User: The target is a glycosyltransferase from Pseudomonadota.

Target sequence: MIFVTVGTTLPFDDLIRLVDEAVGCGAIQDKVICQIGHGAYQPRHCEFFHYSQSLSDYLDQADRVICHGGTGSTLDVVARGKKFVAVANPKGADDHQTQFLARLAKVVPILWTRELSEVLPLLARAENYRYQTAEVPSLADDLNGYIAQLGSEAV

Starting minibinder: MTKLDILMEIAAEFFKIMKEKGLGSPELIDEAEKKLEEVFKKLKEDGDPEPLKEFLEEFAIKMLDEQASENALPVLQRVYDIFKEMGIF

This is the structural model for those sequences.
Amino acid sequence: MIFVTVGTTLPFDDLIRLVDEAVGCGAIQDKVICQIGHGAYQPRHCEFFHYSQSLSDYLDQADRVICHGGTGSTLDVVARGKKFVAVANPKGADDHQTQFLARLAKVVPILWTRELSEVLPLLARAENYRYQTAEVPSLADDLNGYIAQLGSEAV
Amino acid sequence: MTKLDILMEIAAEFFKIMKEKGLGSPELIDEAEKKLEEVFKKLKEDGDPEPLKEFLEEFAIKMLDEQASENALPVLQRVYDIFKEMGIF
């Protein structure tokens, strides 16, 4: 199964249409599920939804992911070690998605693009592409301890 | 104690720990802390989460740009996990 997510804030109909047409013509043979968020284009060949309370089940079941260049979505996919392609949505303010993905790629060699024509070739490449996920430093341990202390004090 | 009050306490501790461990320049951390206080005030006033989302995007870009280091990624991942647990994303 391939999971496609464009988040919940910005529509990305051009990406959803690209993937939908690829399924329809047989270029993608996998089952595809799309989160289209605020998008108006409704896929003809893919399952889709606008919003979910959690994406964890979709991400866990996915063999490959196509995600927009939203910071939260991309960081979640990387943290899970998923095979994926990140696609910068040009509708974002000040091209923030391109800026973020370009900088992230210097730290973690992710497959990403701002060109829709590159999405399907990169998706194919993602099948056999591995990137290293960084180990969580002591900051995360310190914060988890603090959060647990807050929960204990609330009880 | 509201979710926002809890987030504000977590944010204060987060920036304190960043300073203690040298994760990010003092200028970046102080600017981010000041900006986040403004964002929290606005969120309290009108309940709109979009300024917070924009802040987090800009903070991520600055962290990765200034640090260009392995430490920036786990910090950003933890920040986003906290906001997701609190229902912001």
């Amino acid at each position: 199964m391939i999971f496609v997510t464009v988040g919940t804030t910005l529509p990305f109909d051009d990406l959803i249409r690209l993937v939908d047409e690829a399924v329809g013509c047989g270029a993608i043979q996998d089952k595809v599920i799309c989160q289209i968020g605020h998008g108006a284009y409704q896929p003809r060949h893919c399952e889709f939804f606008h919003y979910s309370q959690s994406l964890s089940d979709y991400l866990d079941q996915a063999d490959r992911v196509i995600c927009h260049g939203g910071t939260g979505s991309t960081l979640d996919v990387v943290a899970r070690g998923k095979k994926f392609v990140a696609v910068a949505n040009p509708k974002g303010a000040d091209d923030h998605q391109t800026q973020f993905l370009a900088r992230l790629a210097k730290v973690v060699p992710i497959l990403w693009t701002r060109e829709l024509s590159e999405v399907l070739p990169l998706l194919a490449r993602a099948e056999n592409y591995r990137y290293q996920t960084a180990e969580v430093p002591s900051l995360a341990d310190d914060l988890n301890g603090y959060i647990a202390q807050l929960g204990s004090e609330a009880v | 104690m509201t979710k926002l009050d809890i987030l504000m306490e977590i944010a204060a501790e987060f920036f304190k720990i960043m300073k203690e461990k040298g994760l990010g320049s003092p200028e970046l951390i102080d600017e981010a802390e000041k900006k986040l206080e403004e964002v929290f005030k606005k969120l309290k006033e009108d309940g709109d989460p979009e300024p917070l989302k924009e802040f987090l995007e800009e903070f991520a870009i600055k962290m990765l740009d200034e640090q260009a280091s392995e430490n920036a990624l786990p910090v950003l991942q933890r920040v986003y996990d906290i906001f997701k647990e609190m229902g912001i994303f």

Advisor: All structures and binding changes discussed here are computed, not measured.

User: The first design is I10Q/Y80N. Binder I10 rests against target I147, and binder Y80 against target T71, G72 and L75. What is this likely to do to binding?

Advisor: Likely enhance it greatly, so this becomes the template, the best design so far and the base for further changes. Q10 has no lasting contact, while N80 keeps target L75 and hydrogen-bonds to target D76. The binder settles differently: its E50 and K53 hydrogen-bond to target T9 and T8, respectively, while its E13 and I17 give up earlier contacts. A small polar side chain at 80 may permit this seating, but neither change is tested alone.

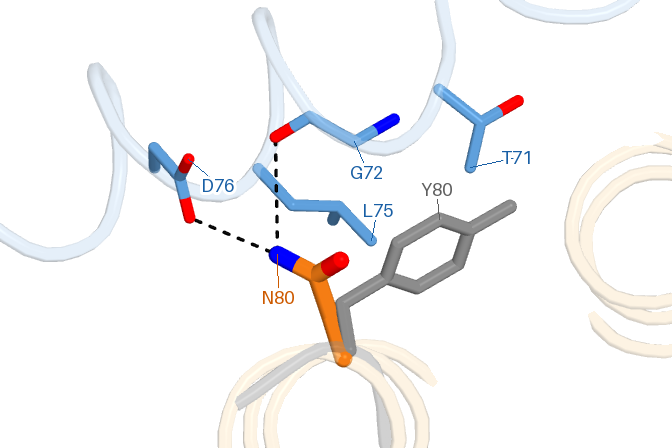
Y80N beside target T71, G72, L75 and D76, with the old side chain gray, the new one orange and target residues blue. Dashes in these pictures mark polar contacts in a single prediction; the discussion ignores those that don't recur across predictions.

User: Binder K16 makes no regular contact with the target. Does K16R represent an improvement?

Advisor: No, predicted binding is neither better nor worse, and K16 stays. Arginine keeps the charge and also stays clear of the target, which probably explains the indifference.

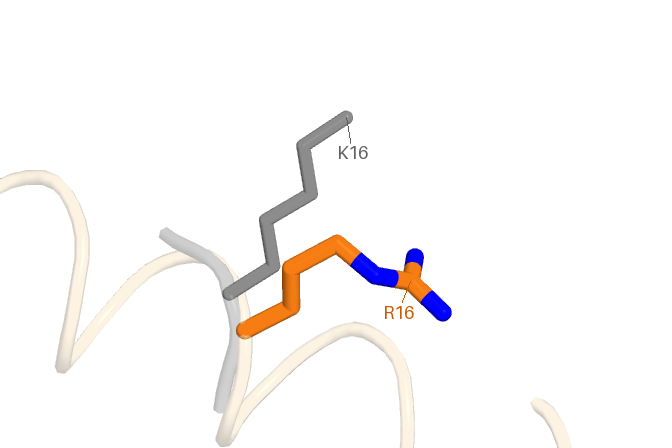
K16R, with no target residue near enough to draw.

User: In the binder's first helix, F14 lies against target L143 and I147, I17 against target N144 and I147, and M18 is off the interface. In which direction does F14A/I17L/M18H push predicted binding?

Advisor: Downward in the prediction, so the template stands. A14 and H18 only graze target L143, while L17 leans on it. Binder N80 meets target G72 but loses its bond to target D76. Removing the aromatic ring from a hydrophobic patch could be the cost, though the other changes may share the blame.

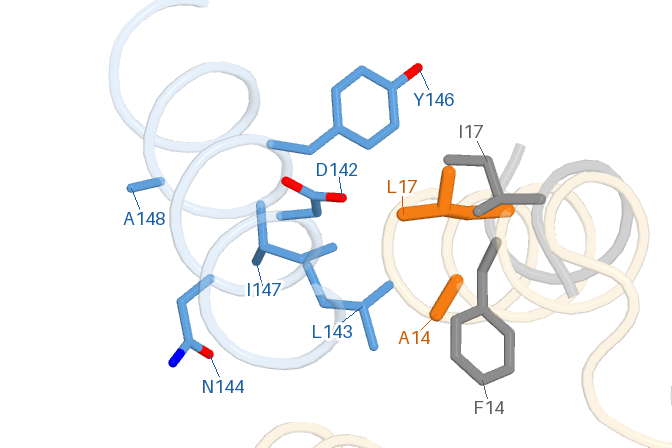
I17L and F14A near target D142, L143, N144, Y146, I147 and A148.

User: Binder E50, in the third helix, touches and hydrogen-bonds to target T9. Would E50A be expected to raise or lower binding?

Advisor: Neither; it would likely leave binding unchanged, and E50 is kept. Alanine loses the contact, which suggests that this bond adds little, perhaps because water can satisfy the same polar groups.

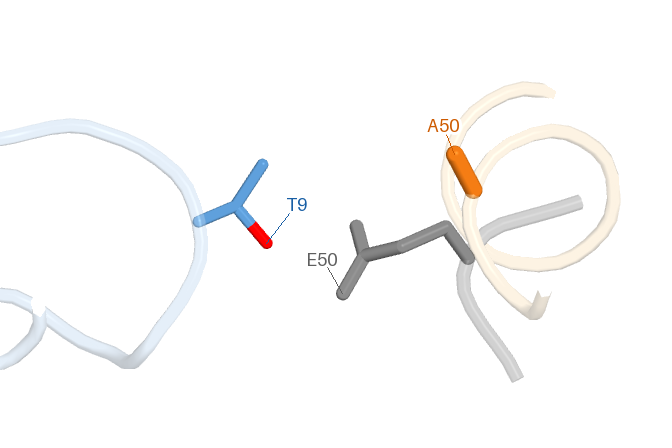
E50A beside target T9.

User: Binder I17 sits against target N144 and I147. Rank I17A against the template: which is predicted to bind more strongly?

Advisor: The variant appears stronger in the prediction and becomes the template. A17 just brushes target L143, and the binder repositions. Less bulk here may let the rest of the interface fit better.

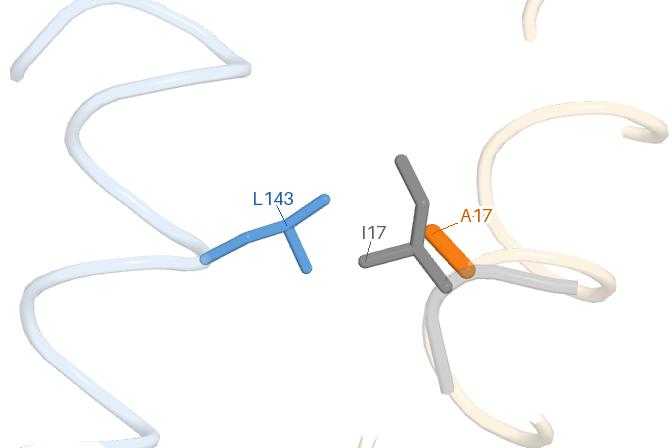
I17A near target L143, with the old binder laid onto the new pose.

User: Binder E57 hydrogen-bonds to target H96. In the fourth helix, binder Q77 skims target L75, V78 and A79, and binder K84 forms a salt bridge with target D76. Could E57T/Q77I/K84M give a tighter modelled hold?

Advisor: Yes, a tighter hold is predicted, and all three enter the template. T57 hydrogen-bonds to target T71 while still touching H96, I77 nestles against target A79, and M84 hardly reaches target D76. Binder N80 trades its bond to target D76 for contact with G72, and binder D81 no longer sits near that like-charged aspartate. The new bond, the nonpolar fit at 77 and reduced repulsion could each help; their shares are unknown.

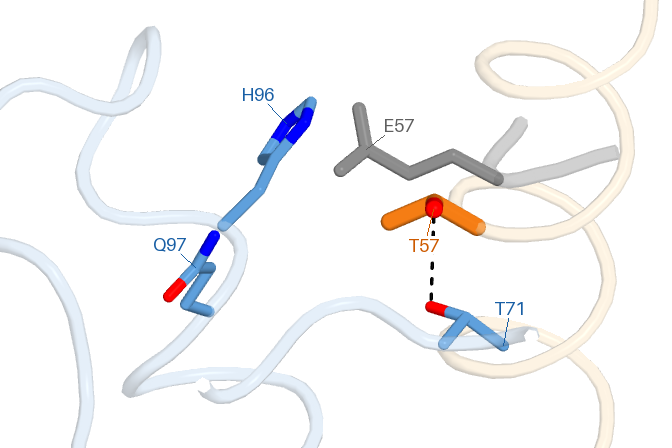
E57T among target T71, H96 and Q97.

User: Binder A17 now touches target Y146, binder L56 rests on target T71, and binder R78 has no lasting partner. What is A17L/L56I/R78E likely to do?

Advisor: Likely diminish binding sharply, so none is kept. L17 meets target D142 and L143, E78 reaches target A140, and I56 only grazes target T71. The binder moves, and its N80 leaves target G72. Restored bulk at 17 or a branched shape at 56 may spoil the fit, but the changes cannot be separated.

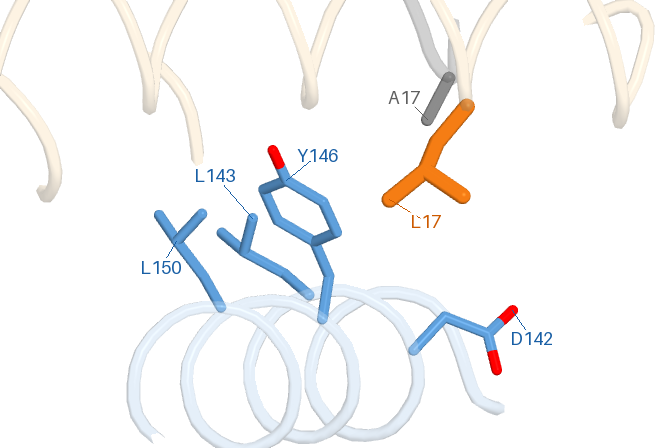
A17L near target D142, L143, Y146 and L150.

User: In the current template, binder F14 has no consistent target contact. Is F14L an improvement?

Advisor: No, a predicted regression, and F14 stays. L14 does touch target L143 and I147, so contacts do not explain the loss. The ring may help support the binder's own helices.

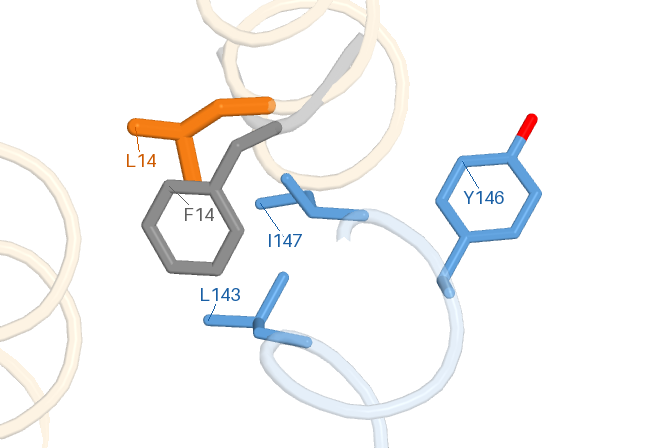
F14L beside target L143, Y146 and I147.

User: Binder L76, in the fourth helix, lies against target L75. Which way does L76K push computed binding?

Advisor: Steeply downward in the prediction, so L76 remains. The binder cannot be placed reliably, leaving its new contacts unknown. A charged side chain is presumably a poor replacement in a leucine-to-leucine contact.

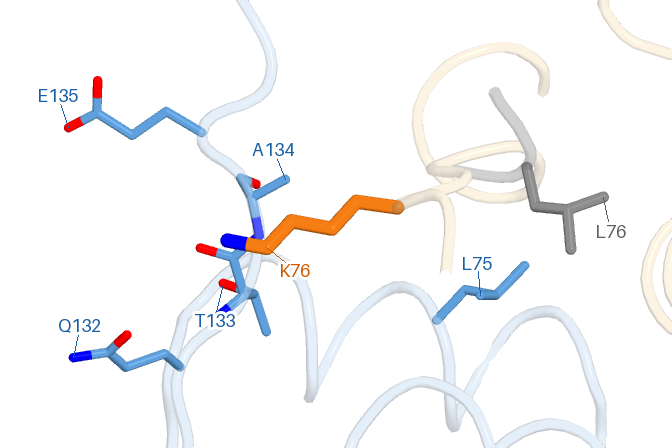
L76K near target L75, Q132, T133, A134 and E135, with the variant laid onto the earlier design's pose.

User: Back at binder L56, which rests on target T71, would L56Y be expected to raise or lower binding?

Advisor: Lower it, most likely by a lot, and the template is unchanged. Y56 still touches target T71, but the binder is displaced. Its E58 and F89 find target H96 and G72, while its A17, L73 and L76 lose target Y146, V78 and L75. Since the design containing I56 also fares poorly, this spot may need leucine's particular shape.

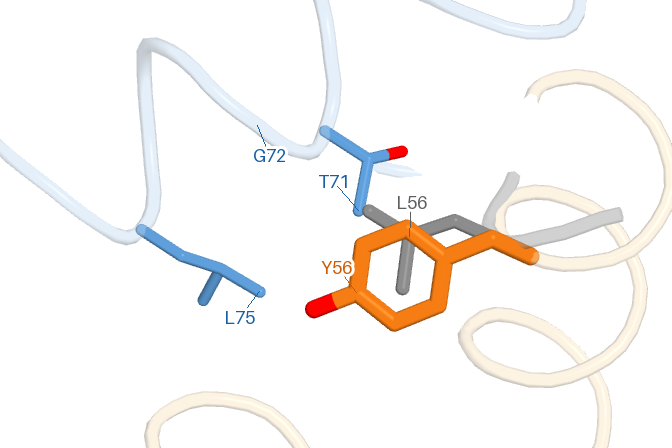
L56Y beside target T71, G72 and L75.

User: Binder Q10 keeps no regular contact with the target. Which is expected to bind more strongly, Q10R or the template?

Advisor: The template, by a wide predicted margin, so Q10 stays. R10 finds no steady partner either, and the contacts leave this drop unexplained.

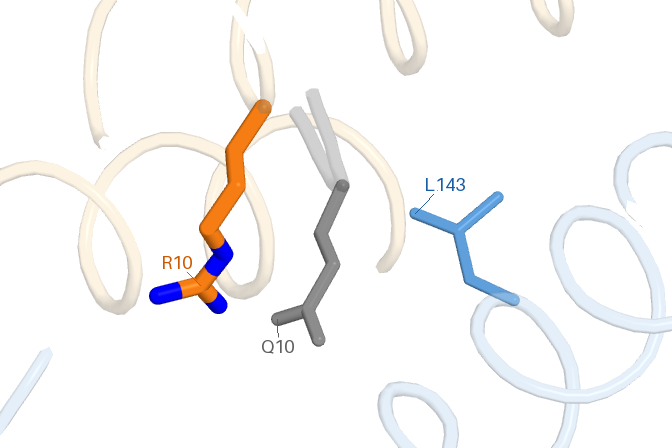
Q10R near target L143.

User: Binder D65, in the third helix, forms a salt bridge with target R103. Could D65W tighten the modelled hold?

Advisor: No, a much looser hold is predicted, and D65 is retained. No dependable binding arrangement emerges. Tryptophan removes the charge that complements the arginine and adds considerable bulk; either could be responsible.

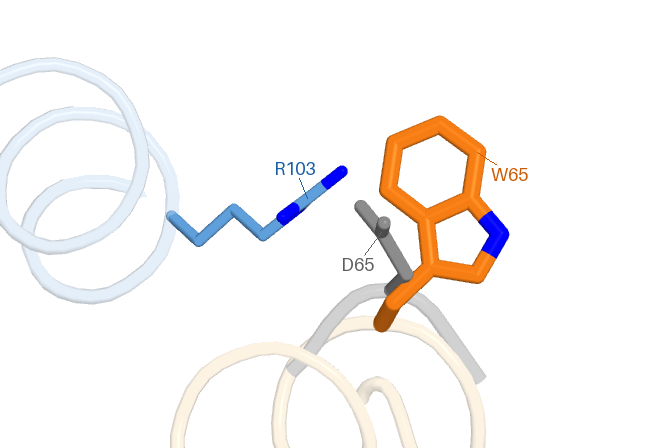
D65W beside target R103.

User: Binder E13 brushes target L150, binder F14 has no regular partner, and binder L76 touches target L75. What is E13D/F14K/L76M likely to do to binding?

Advisor: Likely diminish it greatly, so the template holds. D13 and K14 make no lasting contact, and M76 only skims target L75. Binder P74 gains target P137, but binder A17 and L73 lose target Y146 and V78. The result fits the losses from single changes at 14 and 76, without showing which matters here.

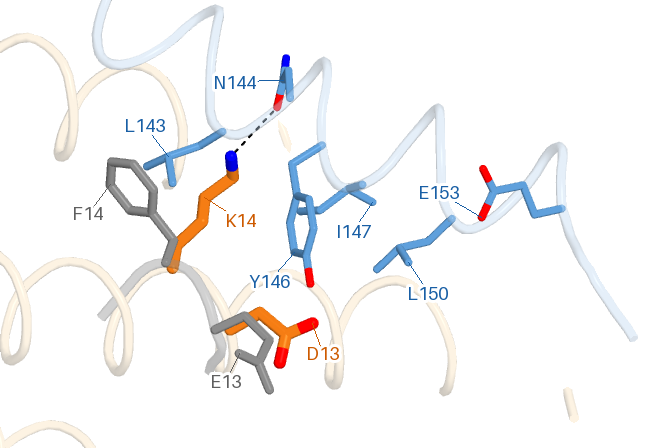
F14K and E13D near target L143, N144, Y146, I147, L150 and E153.

User: Binder S69, in the loop before the fourth helix, lightly touches target V107. Does S69R improve predicted binding?

Advisor: No, it is predicted to be about the same, and S69 stays. R69 lies more fully against target V107, and binder P74 reaches target P137. These contacts may be too peripheral to matter.

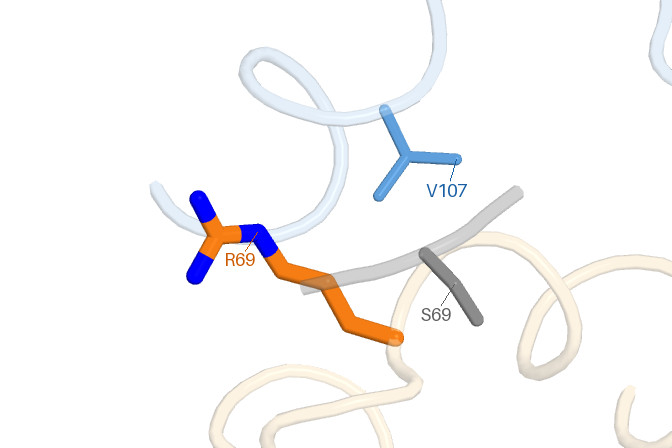
S69R beside target V107.

User: Binder P74, early in the fourth helix, grazes target A134 and V136. In which direction is P74K expected to push binding?

Advisor: Upward in the prediction, and K74 joins the template. It hydrogen-bonds to the backbone of target A134. Binder E70 now bonds to that backbone and to target Y131, and binder L73 gains target V107, while binder A17 leaves target Y146. Lysine can donate hydrogen bonds where proline cannot, and removing proline may also let the helix settle against this target loop.

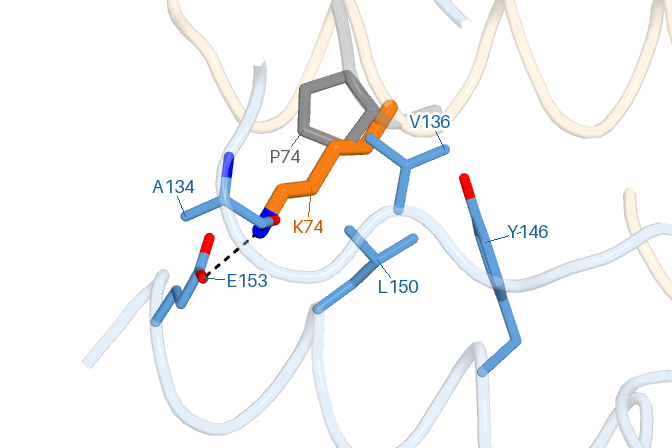
P74K with target A134, V136, Y146, L150 and E153.

User: Binder K21, in the first helix, now has no steady partner on the target. Would K21Q be predicted to raise or lower binding?

Advisor: Neither, most likely, so K21 is kept. Q21 also stays out of contact. Binder L73 loses target V108 and binder K74 loses its bond to target A134, suggesting that this bond alone does not account for the gain from P74K.

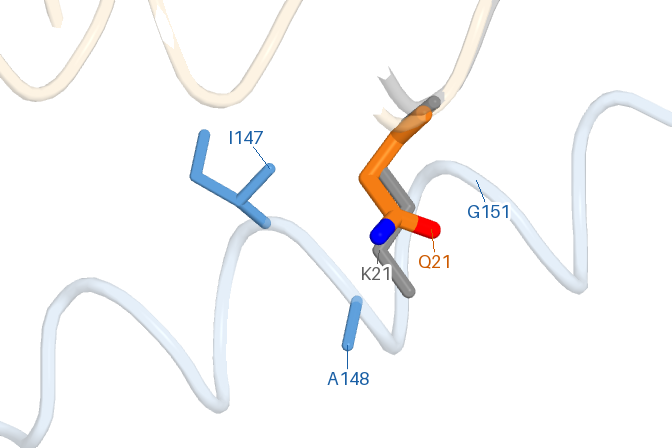
K21Q near target I147, A148 and G151.

User: Which design is best overall?

Advisor: The one carrying I10Q/I17A/E57T/P74K/Q77I/Y80N/K84M. It is predicted to bind far better than the start, with a confidently modelled interface.

Its sequence: MTKLDILMEQAAEFFKAMKEKGLGSPELIDEAEKKLEEVFKKLKEDGDPEPLKEFLTEFAIKMLDEQASENALKVLIRVNDIFMEMGIF

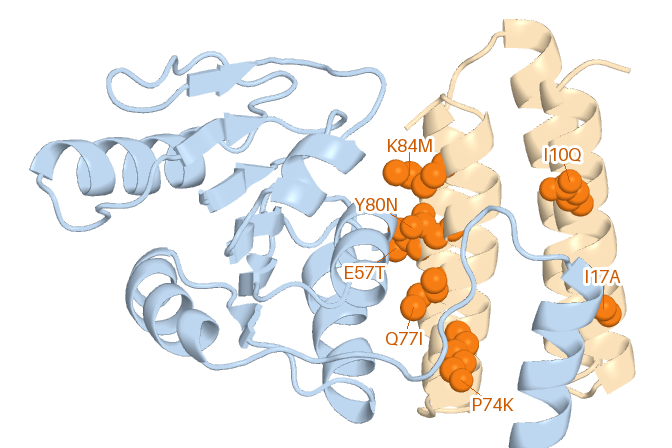
The whole final complex, with the target pale blue, the binder pale orange and side chains that differ from the start as orange spheres.

User: What does this target want from a binder?

Advisor: The predictions favor an interface carried mainly by the binder's third and fourth helices. In the third, nonpolar A60, I61 and L64 cover the target helix around F100, though none is varied here. Beside them, the models favor an aspartate at 65 facing target R103 and a leucine at 56 against target T71, which also hydrogen-bonds to binder T57. Binder K53 bonds to target T8 and T9, while binder E50 appears dispensable.

In the fourth helix, the favored design sets hydrophobic L73, L76 and I77 against target L75, V78, A79, V107 and V108. Its polar E70 and K74 meet the target loop at Y131 and A134, and its small N80 bonds to the backbone of target G72. The support for T57, I77 and N80 comes only from combined changes.

In the first helix, the predictions prefer phenylalanine at 14, which in the final complex lies against target L143 and I147, and a small residue at 17. The changes tried at binder 16, 21 and 69 make little difference. The predictions argue against large aromatics at 56 or 65, lysine at 76 and arginine at 10, and against assuming that an added contact means better binding.